The target was the N-terminal MTTase domain of RimO, the ribosomal protein uS12 methylthiotransferase of Thermus thermophilus.

Target sequence: AKIGFVSLGCPKALVDSEQILSRLKALGYETSPSYEEAELVIVNTCGFINEAVEESLEVIGEALKENGKVVVTGCLGARPEKIRERHPQVLAITGPGEVERVLEAVQVVLP

Starting minibinder sequence: GKRLMRILKKPFRFEPISEEGSFLQERAVKLIRELAIKFYNGELSEEEAIKELKEEIKDPKDKIFVHNAVMMLKFIIKEIKNQ

Predicted structure:
């Protein structure tokens, strides 16, 4: 199964991205460079400053529009209220460093 | 200088999980580093660097790949600015 992995550029998000991608590869998943080929999109967010929060919310919205099956993780996921208010359709919201919970959400959606 | 080279060598990766995962790492990383050096030298602005990156990644359906590459470039430029 192909997974779209969208990451924001803060240092913490980049570290978590490498951990998540390594674990997805070990489970036999592939990444997709496009929304169309992906069966699920993971958005790894940043939320340290207001600009990063708004950018994260915009990226989640694009993933929902282009694909529709979105799991959110990363720093903004630790404060999920803005995500749920703006994008109630997301399938799961996890916080930073919760690599196992991201994998669990993926496996629920893509058995 | 040495700080720029350290920033450019950071192991930030947005790679496909497949064994073909070198596409983002190899070509995109090289291009991102070239653009970051041009930014550092004052040869182009951050906005111009992002525009050139997007133009070089020409497949319009690869929006996730484009997004991840742009985020990597923005991160490196932010690190340069914070010196």
């Amino acid at each position: 199964a192909k997974i779209g992995f969208v990451s924001l550029g803060c240092p913490k998000a980049l570290v978590d991205s490498e951990q998540i991608l390594s674990r997805l590869k070990a489970l036999g998943y592939e990444t997709s460079p496009s929304y169309e080929e992906a069966e699920l999109v993971i958005v790894n967010t940043c939320g340290f400053i207001n600009e990063a929060v708004e950018e994260s919310l915009e990226v989640i919205g694009e993933a929902l529009k282009e694909n529709g099956k979105v799991v959110v993780t990363g720093c903004l996921g630790a404060r999920p209220e803005k995500i749920r208010e703006r994008h109630p359709q997301v399938l799961a919201i996890t916080g930073p460093g919760e690599v196992e919970r991201v994998l669990e959400a993926v496996q629920v959606v893509l058995p | 200088g040495k700080r720029l080279m350290r920033i450019l060598k950071k192991p930030f990766r947005f790679e496909p999980i497949s064994e073909e995962g070198s596409f983002l790492q190899e070509r995109a990383v090289k291009l991102i580093r070239e653009l970051a050096i041009k930014f550092y030298n004052g040869e182009l602005s951050e906005e111009e660097a992002i525009k050139e990156l997007k133009e070089e990644i020409k497949d319009p359906k690869d929006k996730i790949f484009v997004h991840n590459a742009v985020m990597m470039l923005k991160f490196i430029i932010k690190e340069i600015k914070n010196q």

All structures and changes in binding described here were predicted by computation, and none was measured.

## Mutant 1: I17F, I64E, M71L

With I17F, I64E and M71L, the binder was predicted to bind far worse than the starting design. It could not be placed reliably on the target, so its new contacts were unknown. Originally, binder loop residue I17 lay against target K25 and Y29 to T31, while helix 4 set I64 among target G4, V6 and P33 to Y35, and M71 against target L8. A charge in the largely nonpolar site of I64 was a plausible cause, though not isolated.

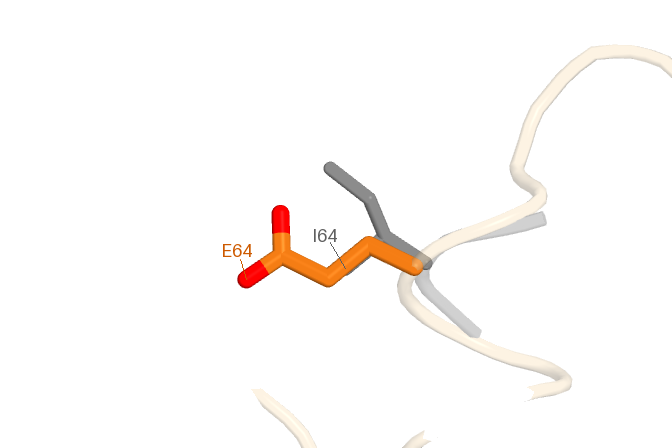
I64E, with the old binder laid onto the new pose and no target residue near enough to draw; close-ups show old side chains in gray, new ones in orange and target residues in blue. In every panel, a dashed line is a polar contact in that particular model; a bond that most other predictions lack is treated as absent in the text.

## Mutant 2: F14S, P16N, I64L

The combination of F14S, P16N and I64L ranked far lower than the start and gave no trustworthy pose. In the binder's loop, F14 had made no consistent contact and P16 had only grazed target T31. Leucine may have fitted the I64 site poorly despite being equally hydrophobic, or the other mutations may have disturbed the loop's shape.

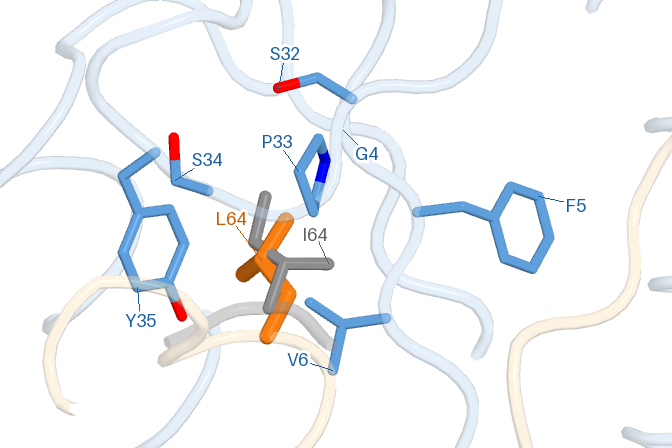
I64L with target G4, F5, V6 and S32 to Y35.

## Mutant 3: E15K, H67S

E15K and H67S together were expected to hurt binding severely. The binder's position became uncertain. Its loop residue E15 had only brushed target L21 and T31, whereas H67, on helix 4, had rested on target V6 and V59 and hydrogen-bonded to the S7 backbone. Serine was probably too short to replace the ring, although the charge reversal could also have mattered.

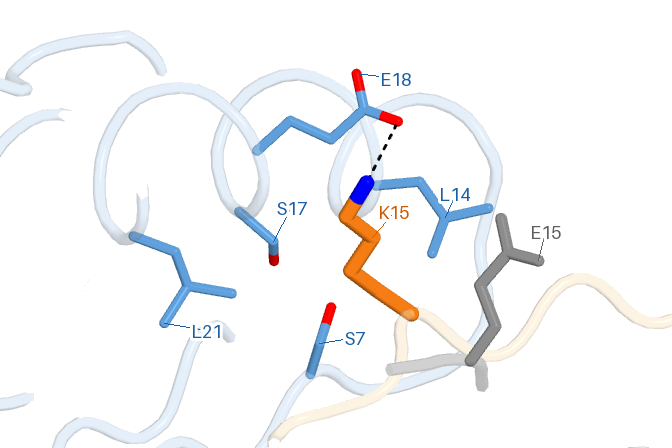
E15K with target S7, L14, S17, E18 and L21, the old binder laid onto the new pose.

## Mutant 4: E15K, H67R, M71E

The predicted effect of E15K, H67R and M71E was strongly negative relative to the start. No dependable complex emerged. Binder H67 and M71 had covered target V6, V59 and L8, a hydrophobic patch likely to accommodate charged replacements poorly, but the three mutations could not be judged separately.

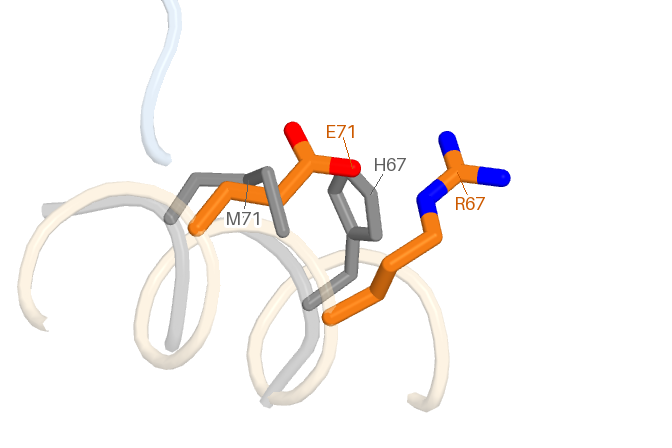
H67R and M71E, with the old binder laid onto the new pose and no target residue near enough to draw.

## Mutant 5: H67N, M71L

Pairing H67N with M71L was predicted to impair binding, leaving the start as the best design so far. Binder N67 hydrogen-bonded to target Y35 and E62 in place of histidine's contacts with V6, V59 and S7. L71 kept target L8 and added E55 and V59. The binder shifted, bringing its loop onto target L14 and S17 but pulling I17 off target K25 and F65 off target P33. The gains apparently did not repay the losses.

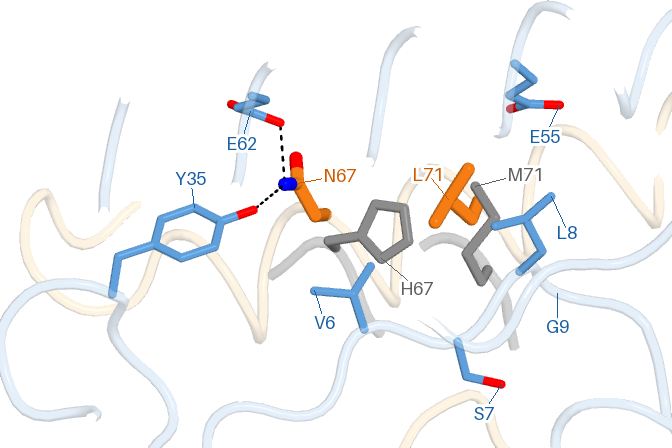
M71L and H67N with target V6 to G9, Y35, E55 and E62.

## Mutant 6: E19Y, H67I, N68Y

The mutant carrying E19Y, H67I and N68Y ranked far below the start. Its placement was too uncertain to assign contacts. Binder loop residue E19 had lacked a regular partner, but H67 had hydrogen-bonded to the target backbone at S7, and N68 at F5 and S7. Isoleucine's side chain cannot make such bonds, and tyrosine was probably too bulky to substitute for a small amide.

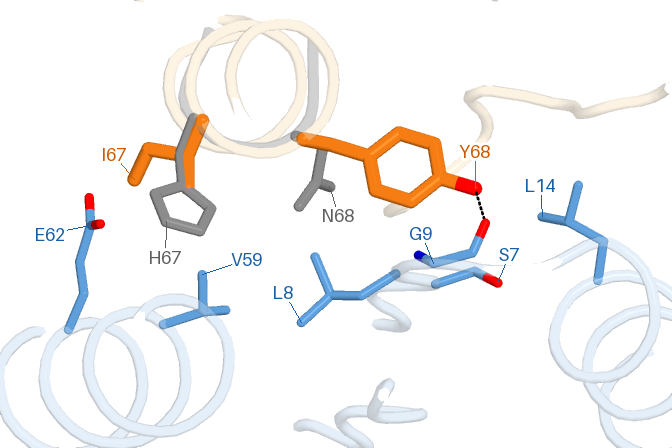
N68Y and H67I with target S7 to G9, L14, V59 and E62, the old binder laid onto the new pose.

## Mutant 7: P16E, M71T

With P16E and M71T, the binder was predicted to bind better than the start, and this became the best design so far. Binder T71 retained methionine's contact with target L8, added S7 and hydrogen-bonded to its backbone. H67 exchanged its own bond there for one to target E62, and I17 reached target L21. Binder position 16 stayed peripheral, grazing target K25 instead of T31. Threonine's hydroxyl and methyl plausibly suited exposed backbone beside a leucine, though neither mutation was tested alone.

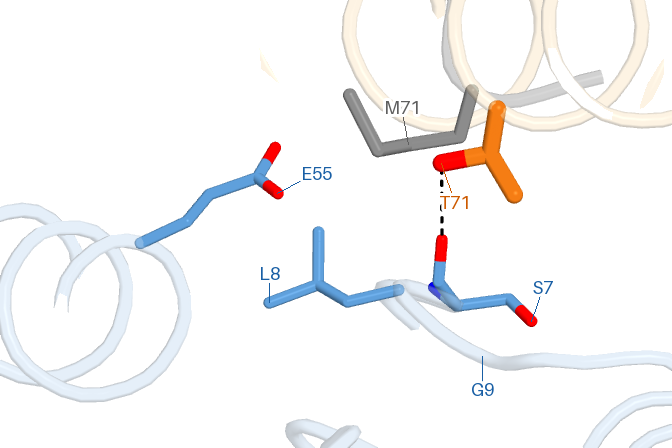
M71T with target S7, L8, G9 and E55.

## Mutant 8: P11Y, E15P, E20D

Adding P11Y, E15P and E20D had a slightly positive predicted effect, and all three were carried forward. On binder helix 1, Y11 lay against target P11 and L14, where proline had made no lasting contact. In the loop, E20 had sat near the like-charged target E30, whereas the shorter D20 formed a salt bridge with target K25. Binder position 15 had no regular partner before or after. The pose moved and some contacts disappeared, including the salt bridge from binder K61 to target E37, perhaps limiting the gain.

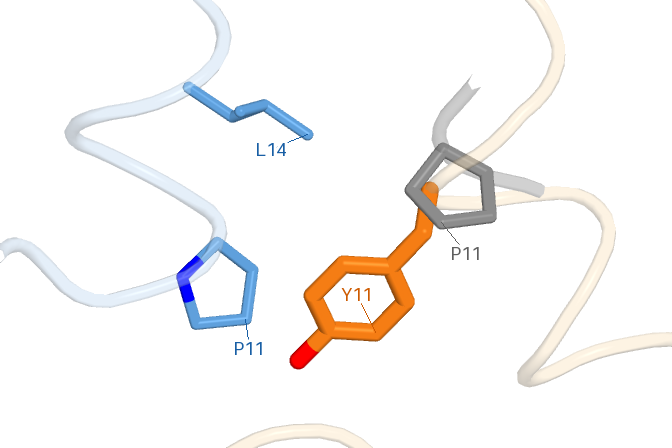
Binder P11Y with target P11 and L14.

## Mutant 9: K63R, F75L

K63R and F75L, both on helix 4, were expected to help slightly, and both were kept. Binder R63 preserved lysine's contacts with target P33, Y35 and E66 and added a salt bridge to E62, its broad charged group apparently suiting the paired glutamates. L75 touched target C10 and P11, where phenylalanine had touched G9 and C10. Binder H67 also regained target V59, and T71 its bond to target S7.

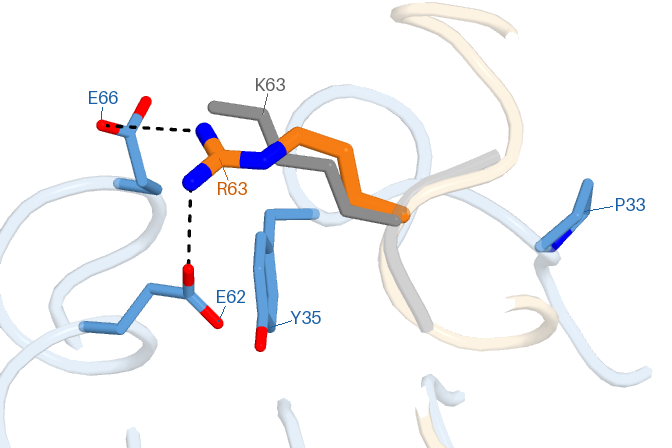
K63R with target P33, Y35, E62 and E66.

## Mutant 10: E16F, S22P, H67S

Together, E16F, S22P and H67S ranked lower than the best design so far and were dropped. Binder F16 removed a negative charge near target E18 and spread across L14, S17, E18 and L21, while P22 kept the loop's backbone bond to target T31. However, S67 hardly reached target V6 and lost histidine's contacts with V59 and E62. The salt bridge from binder D20 to target K25 also broke. As in mutant 3, shortening H67 was a likely liability.

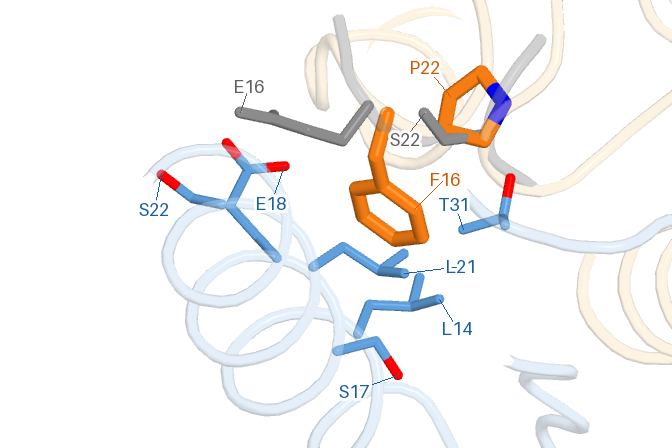
Binder E16F and S22P with target L14, S17, E18, L21, S22 and T31.

## Mutant 11: E16L, S22G, F65I

The set of E16L, S22G and F65I was predicted to improve binding, giving a new best design so far. Binder E16 had touched target L21 and S22 while lying near the like-charged E18. L16 instead rested on target L14 and E18, plausibly relieving repulsion. G22 kept the backbone bond to target T31, and I65 the contact with target P33. Nearby, binder P15 settled on target E18 and L21, and F14 moved from target E18 to K25, so loop rearrangement may have contributed.

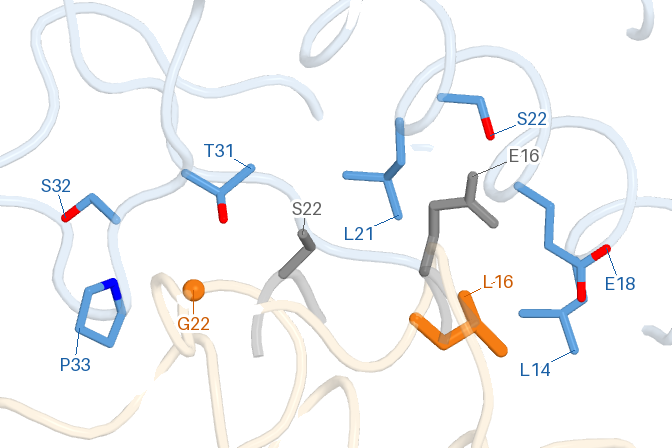
Binder E16L and S22G with target L14, E18, L21, S22 and T31 to P33.

## Mutant 12: P15I

P15I left predicted binding essentially unchanged and was not kept. The binder's proline had contacted target E18, L21 and S22, whereas isoleucine only skimmed E18. Binder F14 and S18 left target K25, but E19 formed a salt bridge with it and S18 bonded to target T31, suggesting that the loop could compensate.

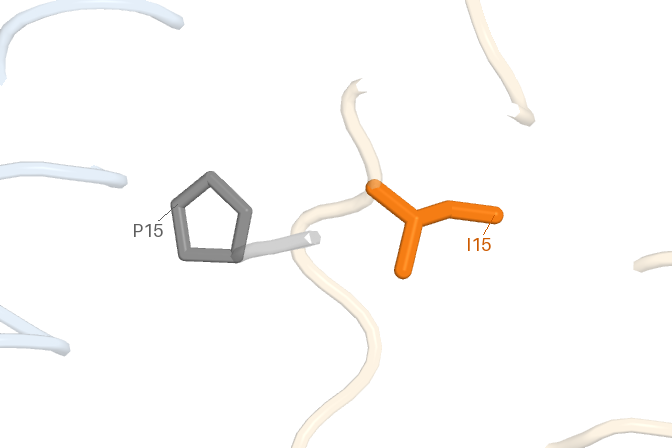
P15I, with the old binder laid onto the new pose and no target residue near enough to draw.

## Mutant 13: K10M, D20N, L75I

K10M, D20N and L75I had a negative predicted effect and were discarded. Binder D20 had held a salt bridge to target K25 and hydrogen bonds to T31, all absent with the neutral N20. Position 10, on helix 1, had no stable target contact either way, and I75 kept target C10, P11 and L14 while adding G9. Losing the aspartate seemed the likeliest explanation, though it was not isolated.

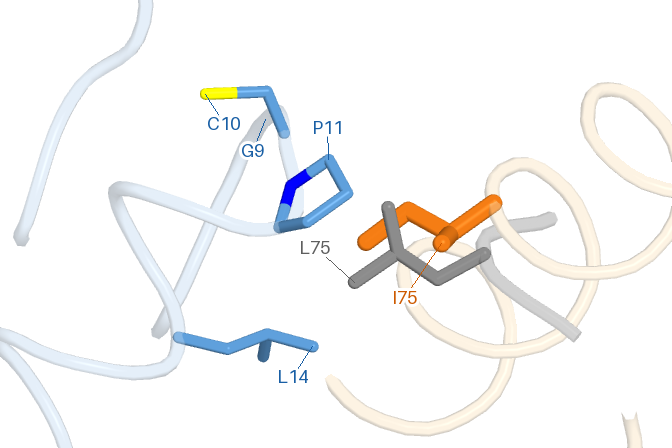
L75I with target G9, C10, P11 and L14.

## Mutant 14: Q25N

The single mutation Q25N ranked higher and was carried forward. In the binder's loop, glutamine had just reached target P33, and asparagine made no persistent contact, so its own contacts did not explain the gain. Binder R63 and I64 recovered backbone hydrogen bonds with target P33, hinting that the shorter side chain let helix 4 seat better.

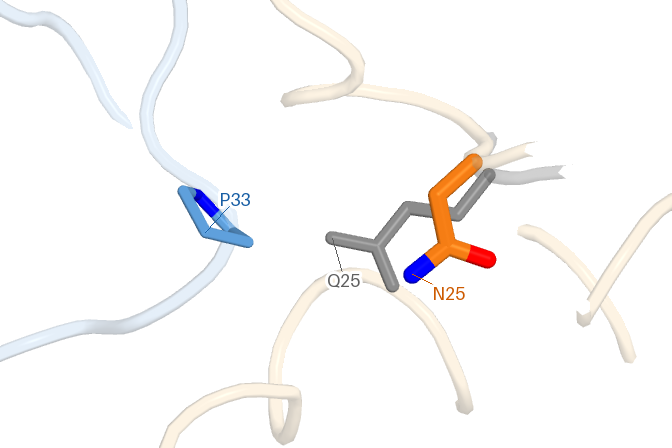
Q25N with target P33.

## Mutant 15: D20E, G22P, L75N

With D20E, G22P and L75N, the binder was predicted to bind far worse, and none was retained. Despite keeping the charge, binder E20 lost aspartate's links to target K25 and T31, suggesting that length mattered too. P22 maintained the backbone bond to target T31 and pressed against L21 and T31. N75 bonded to the target G9 backbone and still touched P11, but gave up C10 and L14, probably a poor trade on this nonpolar patch.

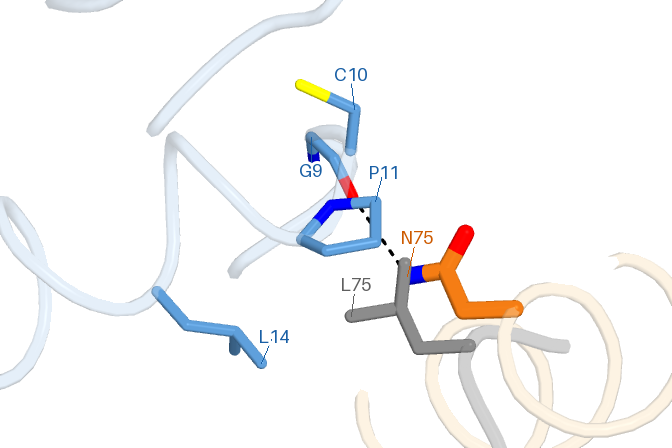
L75N with target G9, C10, P11 and L14.

## Mutant 16: I65M

On its own, I65M was expected to hurt binding, so isoleucine stayed. On helix 4, M65 made a backbone hydrogen bond with target P33 but lost isoleucine's packing against it. Binder S18 and D20 also lost their bonds to target K25, and D20 its bond to the target T31 backbone. A more rigid side chain may have held the helix and loop in better register than flexible methionine.

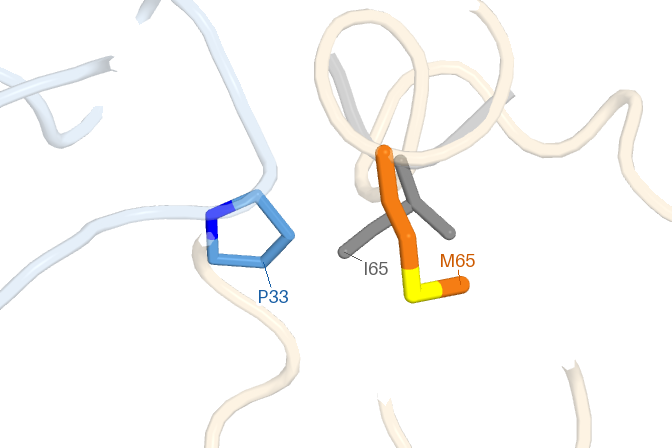
I65M with target P33.

## Mutant 17: I64F, N68E

I64F with N68E was predicted to impair binding greatly, and neither was kept. The resulting pose was unreliable. Phenylalanine may have overfilled the site of binder I64 between target V6 and Y35. Glutamate, unlike binder N68, had no side-chain hydrogen to donate to the target backbone at F5 and S7. Either mutation could have been responsible.

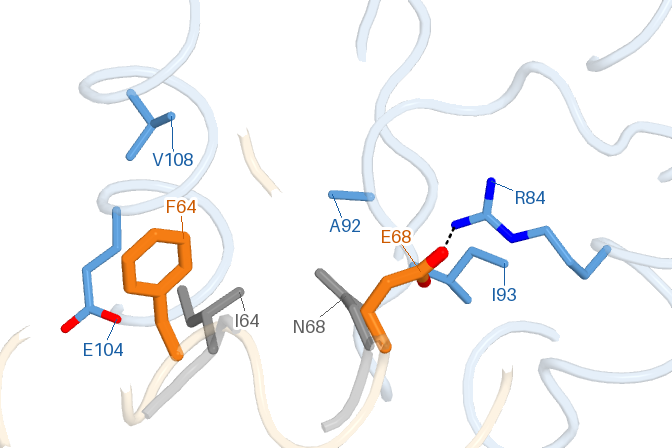
I64F and N68E with target R84, A92, I93, E104 and V108, the old binder laid onto the new pose.

## The final design and what the predictions favored

Mutant 14 was the best overall, ranking far higher than the start with a confidently predicted interface. It carried P11Y, E15P, P16L, E20D, S22G, Q25N, K63R, F65I, M71T and F75L.

Final sequence: GKRLMRILKKYFRFPLISEDGGFLNERAVKLIRELAIKFYNGELSEEEAIKELKEEIKDPKDRIIVHNAVTMLKLIIKEIKNQ

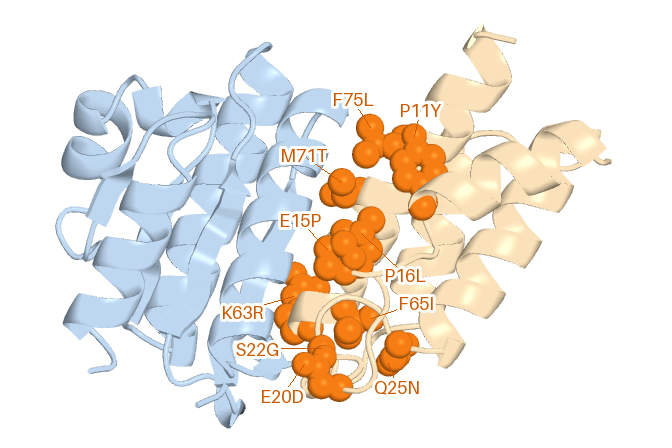
The final complex, with the target pale blue, the binder pale orange and side chains that differ from the start as orange spheres.

On binder helix 4, the predictions favored isoleucine at 64 among target G4, V6 and P33 to Y35, histidine at 67 between target V6 and E62, and small hydrogen-bonding side chains, N68 and T71, along the target backbone at F5 and S7. Around this core, they favored arginine at 63 for target E62, isoleucine over methionine at 65 for target P33, and leucine at 75 for target C10, P11 and L14.

Elsewhere in the binder, they favored uncharged packing residues at 11 and 16 against target L14, a short acid at 20 for target K25 and T31, and asparagine over glutamine at 25. Most of these preferences were inferred from combined mutations.

The changes to avoid, on these predictions, were replacements of binder I64, H67 or N68, since every mutant containing one ranked lower. Proline at 22, asparagine at 75 and loss of the aspartate at 20 likewise appeared only in lower-ranked mutants.